# Point mutations in a nanobody directed at a SiaC family protein

The target was a SiaC family regulatory phosphoprotein domain-containing protein from the Bacteroidota/Chlorobiota group.

Target sequence: MESLKIEKTLNTPFVHLDPDTGKLEIKGRSVPENPLEFYTPINDWLERFKAQAAERVLSLDVELEYFNTSSSKCLLDVFKKIAQLKASGAAVEINWWCEEFDDDMIEAGKDYQDLLENITFNIRIIAEQ

Starting nanobody, numbered sequentially along the chain: QVQLQESGGGLVQAGGSLRLSCAASGRTSSIKALGWFRQAPGKEREFVATVSWGGTIFVYADFVKGRFTLSRDNAKNMVYLQMNSLKPEDTAVYYCGAFSSWSGLDTVEGAAYWGQGTQVTVSS

A model of the two together, with the target as the first chain:
């Protein structure tokens, strides 16, 4: 299957889903005007990936400087798809990258971590230099 | 084991505002999310809005269209529904629901616990 690549905009994150390496990336800002339209291709890609998920290793890196309330639900749906890949036999992890003093983003990561049982969800701190 | 108590309902004119409150007590450590549902006369109970226990993940029904805002007070185990620009069609009994898992956060079937409801009546 082909990789999915979506270029960053002011209001939507960069996305790169690489089926060969299992490296999945969402990075930037998430304030889309139509959140369902933006996130549907991502969830569709993950659904198709189930056919080859057995014994694969997948790492999703999420680094958002901001996301709005409508994106919070869309992100949860993405994480649900990652959980379904684990049920299909993949080894999965989610890495939630936050700047050291971004308390709001750190608390958001903890909220997803507490909600998402039985998925490896790591909160990663980006140290300020 | 989990008790939910709604308050804040009442009679209001169209265009007005109300703030509903839900207090959770008992074994709240099992709660993953709290939500609001409503049931109008002759209709089935329908989803309004849900927020995660940590207060950062929100799900809203389409009909809300920004008129209702959900918020949470972690220190008091409270969730609030601020309802603005109320219409006669919003007349219903509003129920607080608690979820013990992350699936079905916008469904009646997903809620494990219910409050007794609070009546909201919007007159023209």
């Amino acid at each position: 299957m082909e990789s999915l690549k979506i270029e960053k905009t002011l209001n939507t994150p960069f996305v790169h889903l690489d089926p060969d390496t299992g490296k999945l990336e969402i990075k930037g800002r998430s304030v889309p005007e139509n959140p369902l339209e933006f996130y549907t291709p991502i969830n569709d890609w993950l659904e198709r990936f189930k056919a080859q998920a057995a014994e694969r290793v997948l790492s999703l890196d999420v680094e958002l400087e901001y996301f709005n309330t409508s994106s919070s639900k869309c992100l949860l749906d993405v994480f649900k798809k990652i959980a379904q890949l684990k049920a299909s036999g993949a080894a999965v992890e989610i890495n939630w990258w936050c700047e050291e003093f971004d308390d709001d983003m750190i608390e958001a990561g903890k909220d997803y971590q507490d909600l998402l049982e039985n998925i490896t969800f790591n909160i990663r701190i980006i140290a300020e230099q | 084991q989990v008790q939910l108590q709604e308050s804040g309902g009442g009679l209001v004119q169209a265009g007005g505002s109300l703030r509903l409150s839900c207090a959770a007590s008992g074994r709240t450590s099992s709660i993953k999310a709290l939500g609001w549902f409503r049931q109008a006369p002759g209709k089935e109970r329908e989803f309004v809005a849900t927020v995660s226990w940590g207060g950062t993940i929100f799900v809203y029904a389409d009909f809300v269209k920004g008129r209702f805002t959900l918020s949470r007070d972690n220190a008091k185990n409270m969730v609030y529904l601020q309802m603005n620009s109320l219409k006669p069609e919003d007349t219903a009994v509003y129920y607080c629901g608690a979820f013990s898992s992350w699936s079905g956060l916008d469904t009646v079937e997903g809620a494990a616990y219910w409050g007794q409801g609070t009546q909201v009546t919007v007159s023209s």

All structures and mutational effects were computed, and none was measured in an experiment.

1. The first variant carried asparagine in place of Trp102 in the nanobody's CDR3, where the indole had rested against target residues Leu76, Lys80, Ala83, Leu115, Leu116 and Ile119. Predicted affinity increased, and this variant became the parent. Asn102 touched only Lys80 and Leu115, but it hydrogen-bonded to the Leu115 backbone and, through its own backbone, to Lys80. These polar contacts apparently outweighed the lost hydrophobic surface.

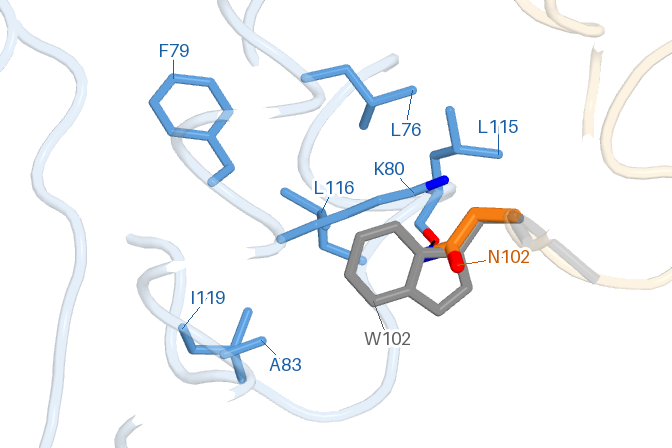
Asparagine (orange) in place of Trp102 (gray), with target residues including Leu76, Lys80, Leu115 and Leu116 in blue. Throughout, dashed lines are the polar contacts of just the one model drawn; the text follows the consensus of the predictions, so the two can differ.

2. Leucine was put in place of Asn102, the residue hydrogen-bonded to target Lys80 and Leu115. The variant came out far behind the parent in the prediction. Leu102 lay against the same residues without hydrogen-bonding to them. Because leucine and asparagine are similar in size, the result pointed to polarity as the useful property here.

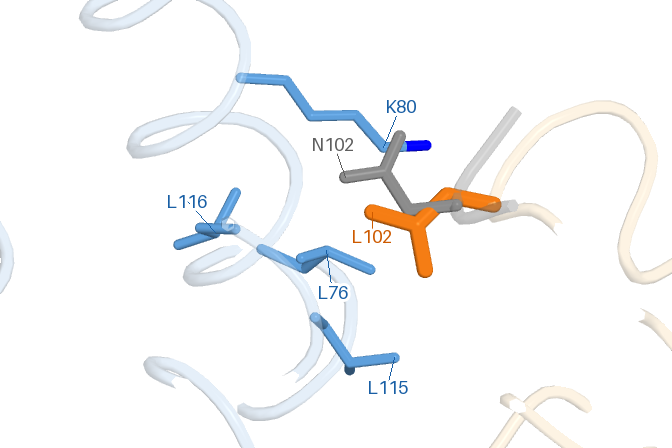
Leucine in place of Asn102, with target Leu76, Lys80, Leu115 and Leu116.

3. In CDR2, tryptophan was tested in place of Phe58, which contacted target Thr69 and made a backbone hydrogen bond to target Ser72. The mutation was predicted to weaken binding greatly. Trp58 kept these contacts, so its immediate surroundings did not explain the loss. The larger ring may have shifted the nanobody, whose Lys32 lost a hydrogen bond to the backbone of target Asp114.

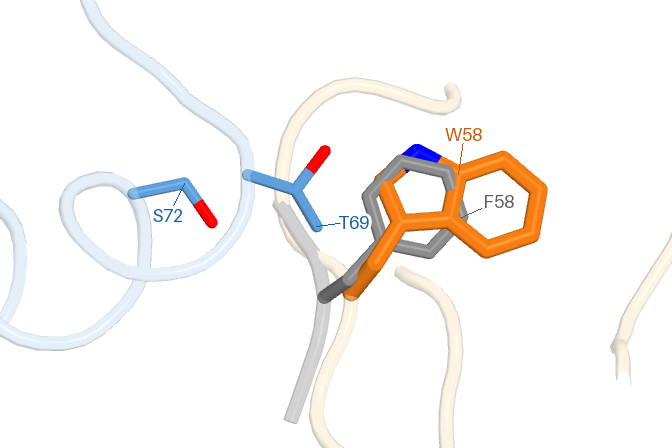
Tryptophan in place of Phe58, beside target Thr69 and Ser72.

4. This variant had asparagine in place of Lys32 in CDR1. The lysine had formed salt bridges with target Asp114 and Glu117, hydrogen-bonded to the Asp114 backbone and touched Leu115. Predicted affinity decreased sharply. Asn32 retained only the Leu115 contact, and nanobody Asn102 lost its hold on target Lys80. A short, neutral amide probably could not replace a long, positive side chain at this acidic patch.

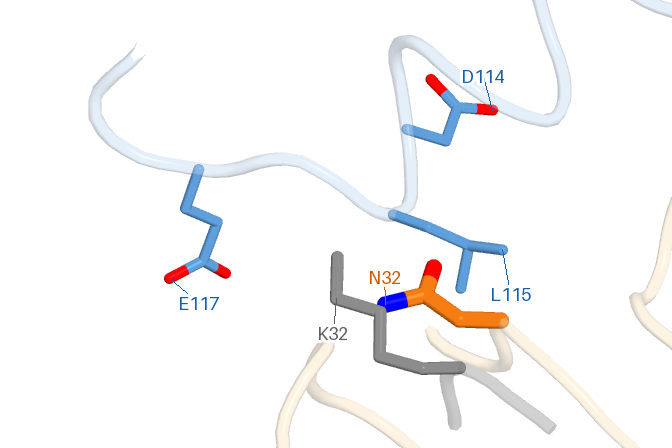
Asparagine in place of Lys32, with target Asp114, Leu115 and Glu117.

5. Aspartate was introduced in place of Gly54, a CDR2 residue whose backbone hydrogen-bonded to target Asp111. The mutation was predicted to be severely damaging. The complex could not be modelled reliably, so no new contacts could be assigned. Plausibly, a side chain crowded or strained the loop, and its negative charge was repelled by target Glu107 and Asp111.

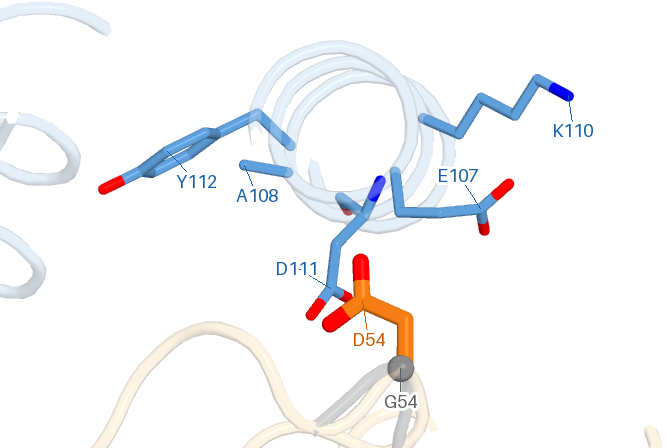
Aspartate in place of Gly54, overlaid on the parent's pose near target Glu107, Lys110 and Asp111.

6. Threonine was tried in place of Lys32, the salt-bridge partner of target Asp114 and Glu117. This mutation was expected to reduce affinity. Thr32 touched Asp114 but made none of the lysine's polar interactions, and nanobody Asn102 again parted from target Lys80. Taken with the asparagine variant, this suggested that the position needed lysine's charge, its reach or both.

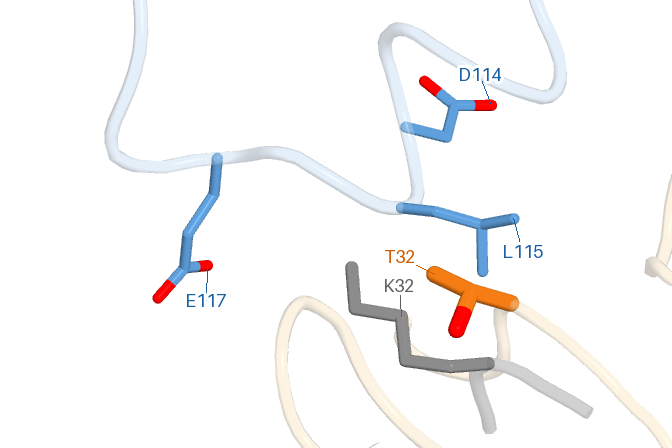
Threonine in place of Lys32, with target Asp114, Leu115 and Glu117.

7. Leucine was placed in CDR2 in place of Ile57, which in the parent sat against target Ser72 and Tyr112. In the prediction, the variant fell behind. Leu57 contacted target Ser72, Lys73 and Leu76, all on one helix, and no longer reached Tyr112 on the other. Moving the branch point away from the backbone seemed to spoil the fit between the helices.

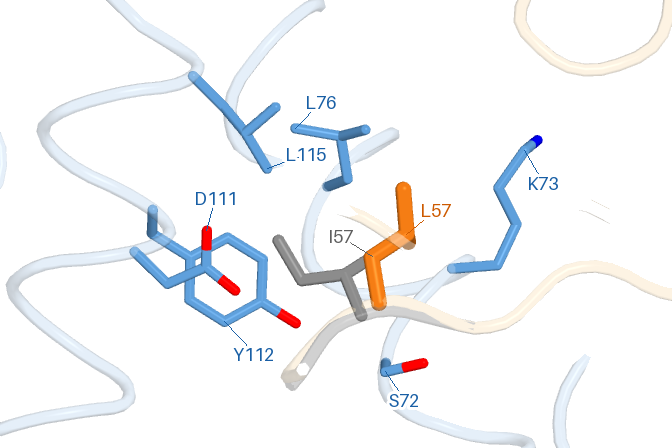
Leucine in place of Ile57, among target Ser72, Lys73, Leu76 and Tyr112.

8. Valine in place of Ile57 shortened the side chain that met target Ser72 and Tyr112. The mutation was predicted to strengthen binding, and it joined Asn102 in a new parent. Val57 contacted target Lys73, Tyr112 and Leu115, spanning the two helices. Nanobody Ser52 and Thr56 also gained contacts, but they had gained the same ones with leucine. The likelier explanation was therefore the fit of a compact, β-branched side chain.

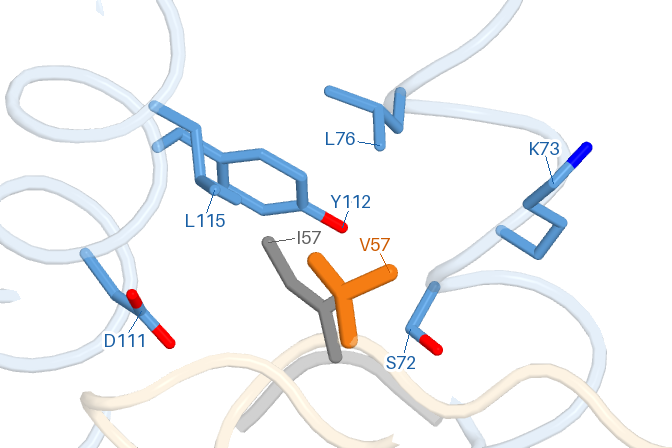
Valine in place of Ile57, among target Ser72, Lys73, Tyr112 and Leu115.

9. The next variant had histidine in place of Ser52, a CDR2 residue that hydrogen-bonded to target Asp111 and touched target Leu115. A large decrease in predicted affinity followed. No dependable binding geometry emerged, leaving the cause uncertain, although an imidazole ring may have been too bulky for the space that serine occupied.

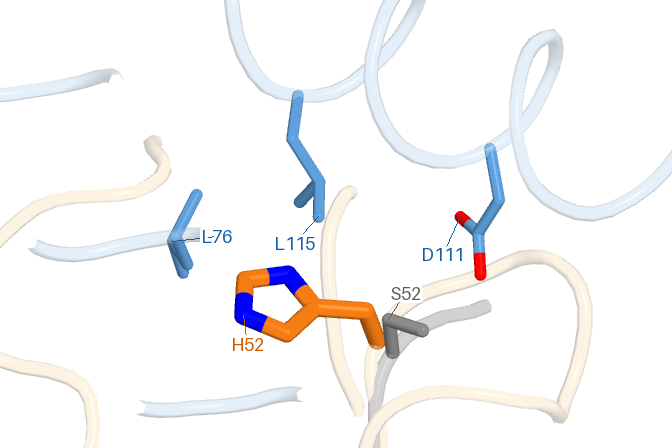
Histidine in place of Ser52, overlaid on the parent's pose with target Leu76, Asp111 and Leu115.

10. Aspartate was examined in place of Thr56 in CDR2. The threonine had nestled among target Phe67, Ala108, Asp111 and Tyr112, hydrogen-bonding to Asp111 through its side chain and to Ser72 and Asp111 through its backbone. The mutation was expected to reduce affinity substantially. The model could not place this nanobody with confidence. A carboxylate would probably have been repelled by Asp111 and been costly to bury beside the aromatic rings.

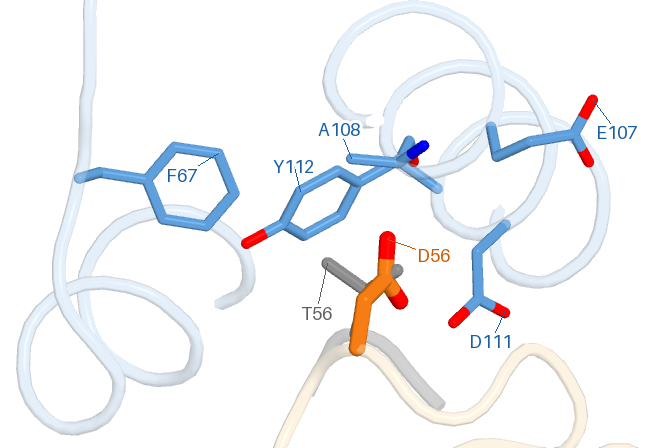
Aspartate in place of Thr56, overlaid on the parent's pose with target Phe67, Ala108, Asp111 and Tyr112.

11. Methionine was tested in place of Asn102, which still hydrogen-bonded to target Lys80 and the Leu115 backbone. The prediction put this variant far behind the parent. Met102 lay against target Lys80, Leu115 and Leu116 without those hydrogen bonds, and nanobody Lys32 lost its bond to the backbone of target Asp114. As with tryptophan and leucine, nonpolar contact appeared to be a poor exchange for hydrogen bonding.

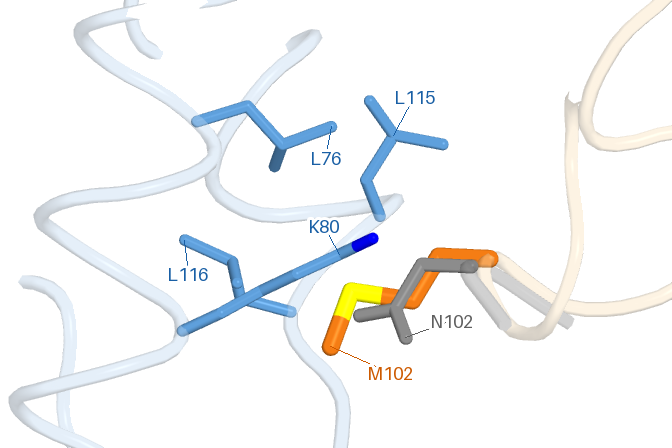
Methionine in place of Asn102, with target Leu76, Lys80, Leu115 and Leu116.

12. Serine was then put in place of Asn102, at the same contact with target Lys80 and Leu115. Predicted affinity was essentially unchanged, and the parent was retained. Ser102 reproduced the hydrogen bonds to Lys80 and the Leu115 backbone, supporting the inference that these bonds mattered more than the amide group itself.

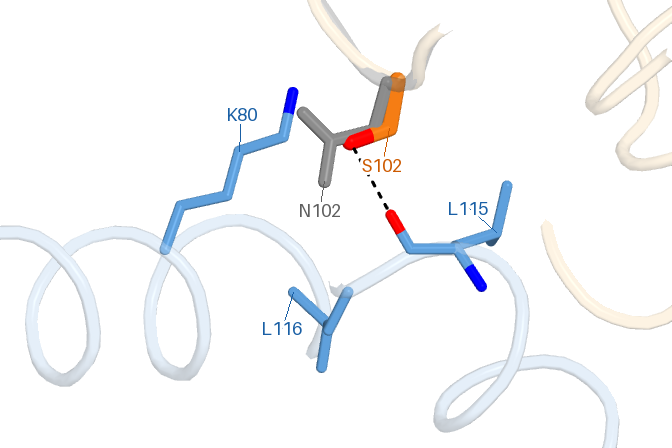
Serine in place of Asn102, with target Lys80, Leu115 and Leu116.

13. Leucine in place of Phe58 altered the residue that leaned on target Thr69 and hydrogen-bonded to target Ser72. The mutation was predicted to be tolerated, with no clear gain, and was not carried forward. Leu58 preserved the Thr69 contact and the backbone bond, although nanobody Val57 no longer touched target Leu115. An aromatic ring thus seemed unnecessary here.

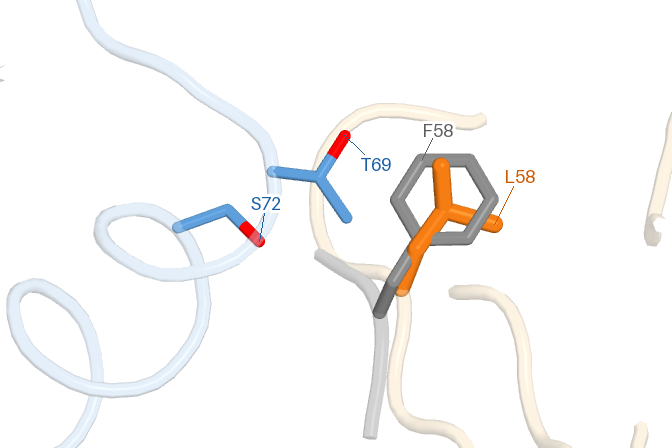
Leucine in place of Phe58, beside target Thr69 and Ser72.

14. Aspartate in place of Gly54 was tried again, now in the parent containing Val57, where the glycine backbone still bonded to target Asp111. Once more, it was predicted to weaken binding severely. The modelled complex was again too uncertain to interpret, suggesting that Val57 had not relieved the presumed steric or electrostatic conflict.

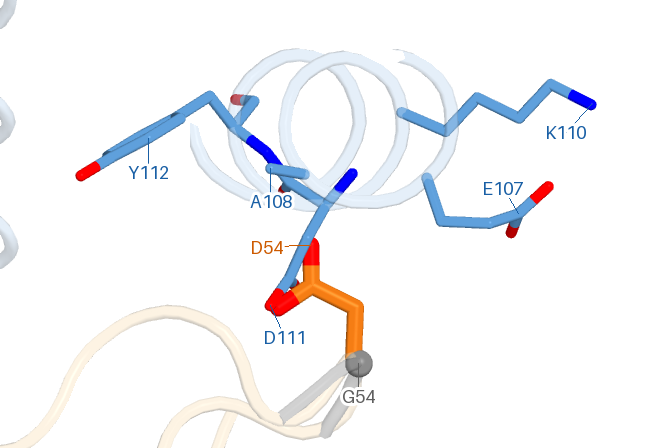
Aspartate in place of Gly54, overlaid on the Val57 parent's pose near target Glu107, Lys110 and Asp111.

15. Proline was introduced in place of Thr56, which hydrogen-bonded to target Ser72 and Asp111 and contacted Phe67, Ala108 and Tyr112. Predicted affinity dropped steeply. No trustworthy arrangement of the proteins was obtained. Proline lacks both a hydroxyl and a backbone NH, so it probably could not donate hydrogen bonds to Asp111, and its ring may also have distorted the loop.

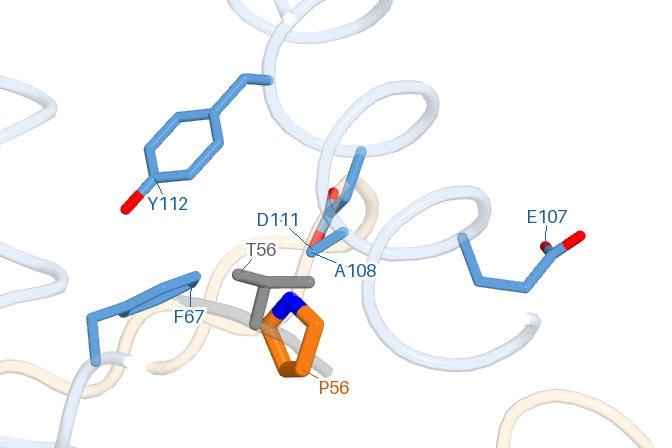
Proline in place of Thr56, overlaid on the parent's pose with target Phe67, Ala108, Asp111 and Tyr112.

16. Valine was put in place of Gly54, whose contact with the target was its backbone hydrogen bond to Asp111. This mutation was predicted to be highly damaging. Val54 pressed against target Glu107 and Asp111 without that bond, and nanobody Lys32 lost its bond to the backbone of target Asp114. Since neutral valine fared badly, as aspartate had, glycine's small size or backbone flexibility was probably what the position required.

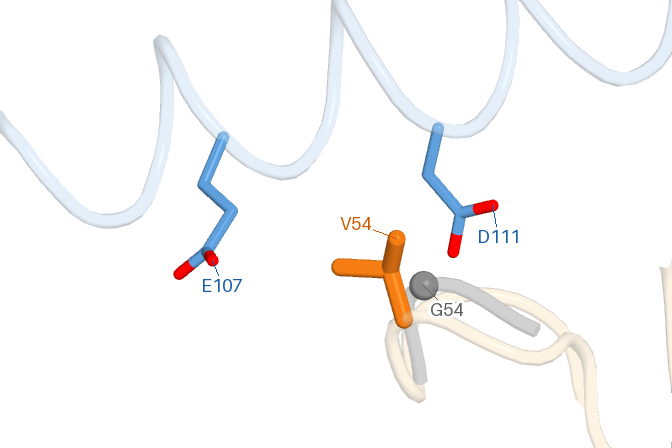
Valine in place of Gly54, beside target Glu107 and Asp111.

The best design overall was variant 8, with asparagine in place of Trp102 and valine in place of Ile57. It came out far ahead of the starting nanobody in the prediction, and its interface was modelled with confidence.

Final sequence: QVQLQESGGGLVQAGGSLRLSCAASGRTSSIKALGWFRQAPGKEREFVATVSWGGTVFVYADFVKGRFTLSRDNAKNMVYLQMNSLKPEDTAVYYCGAFSSNSGLDTVEGAAYWGQGTQVTVSS

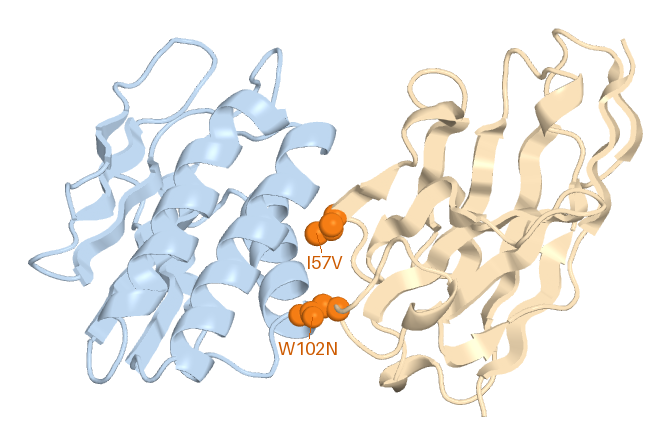
The whole final complex, with the target in pale blue, the nanobody in pale orange and its Val57 and Asn102 side chains as orange spheres.

Overall, the predictions favored a binder whose CDR2 fitted closely around target Asp111, hydrogen-bonding to it through Ser52, Gly54, Gly55 and Thr56. Small hydroxyl-bearing residues were preferred at positions 52 and 56, and glycine at 54. Valine was the best residue tried at 57, between the target helices, while phenylalanine and leucine served about equally at 58. Nanobody Gly55 was never varied, nor was Val59, which contacted target Lys73. Outside CDR2, the predictions favored lysine at 32, opposite target Asp114 and Glu117, and a small polar residue, asparagine or serine, at 102, opposite target Lys80 and Leu115. They argued against short neutral residues at 32, histidine at 52, added side chains at 54, aspartate or proline at 56, leucine at 57, tryptophan at 58 and hydrophobic residues at 102, even those that touched more of the target.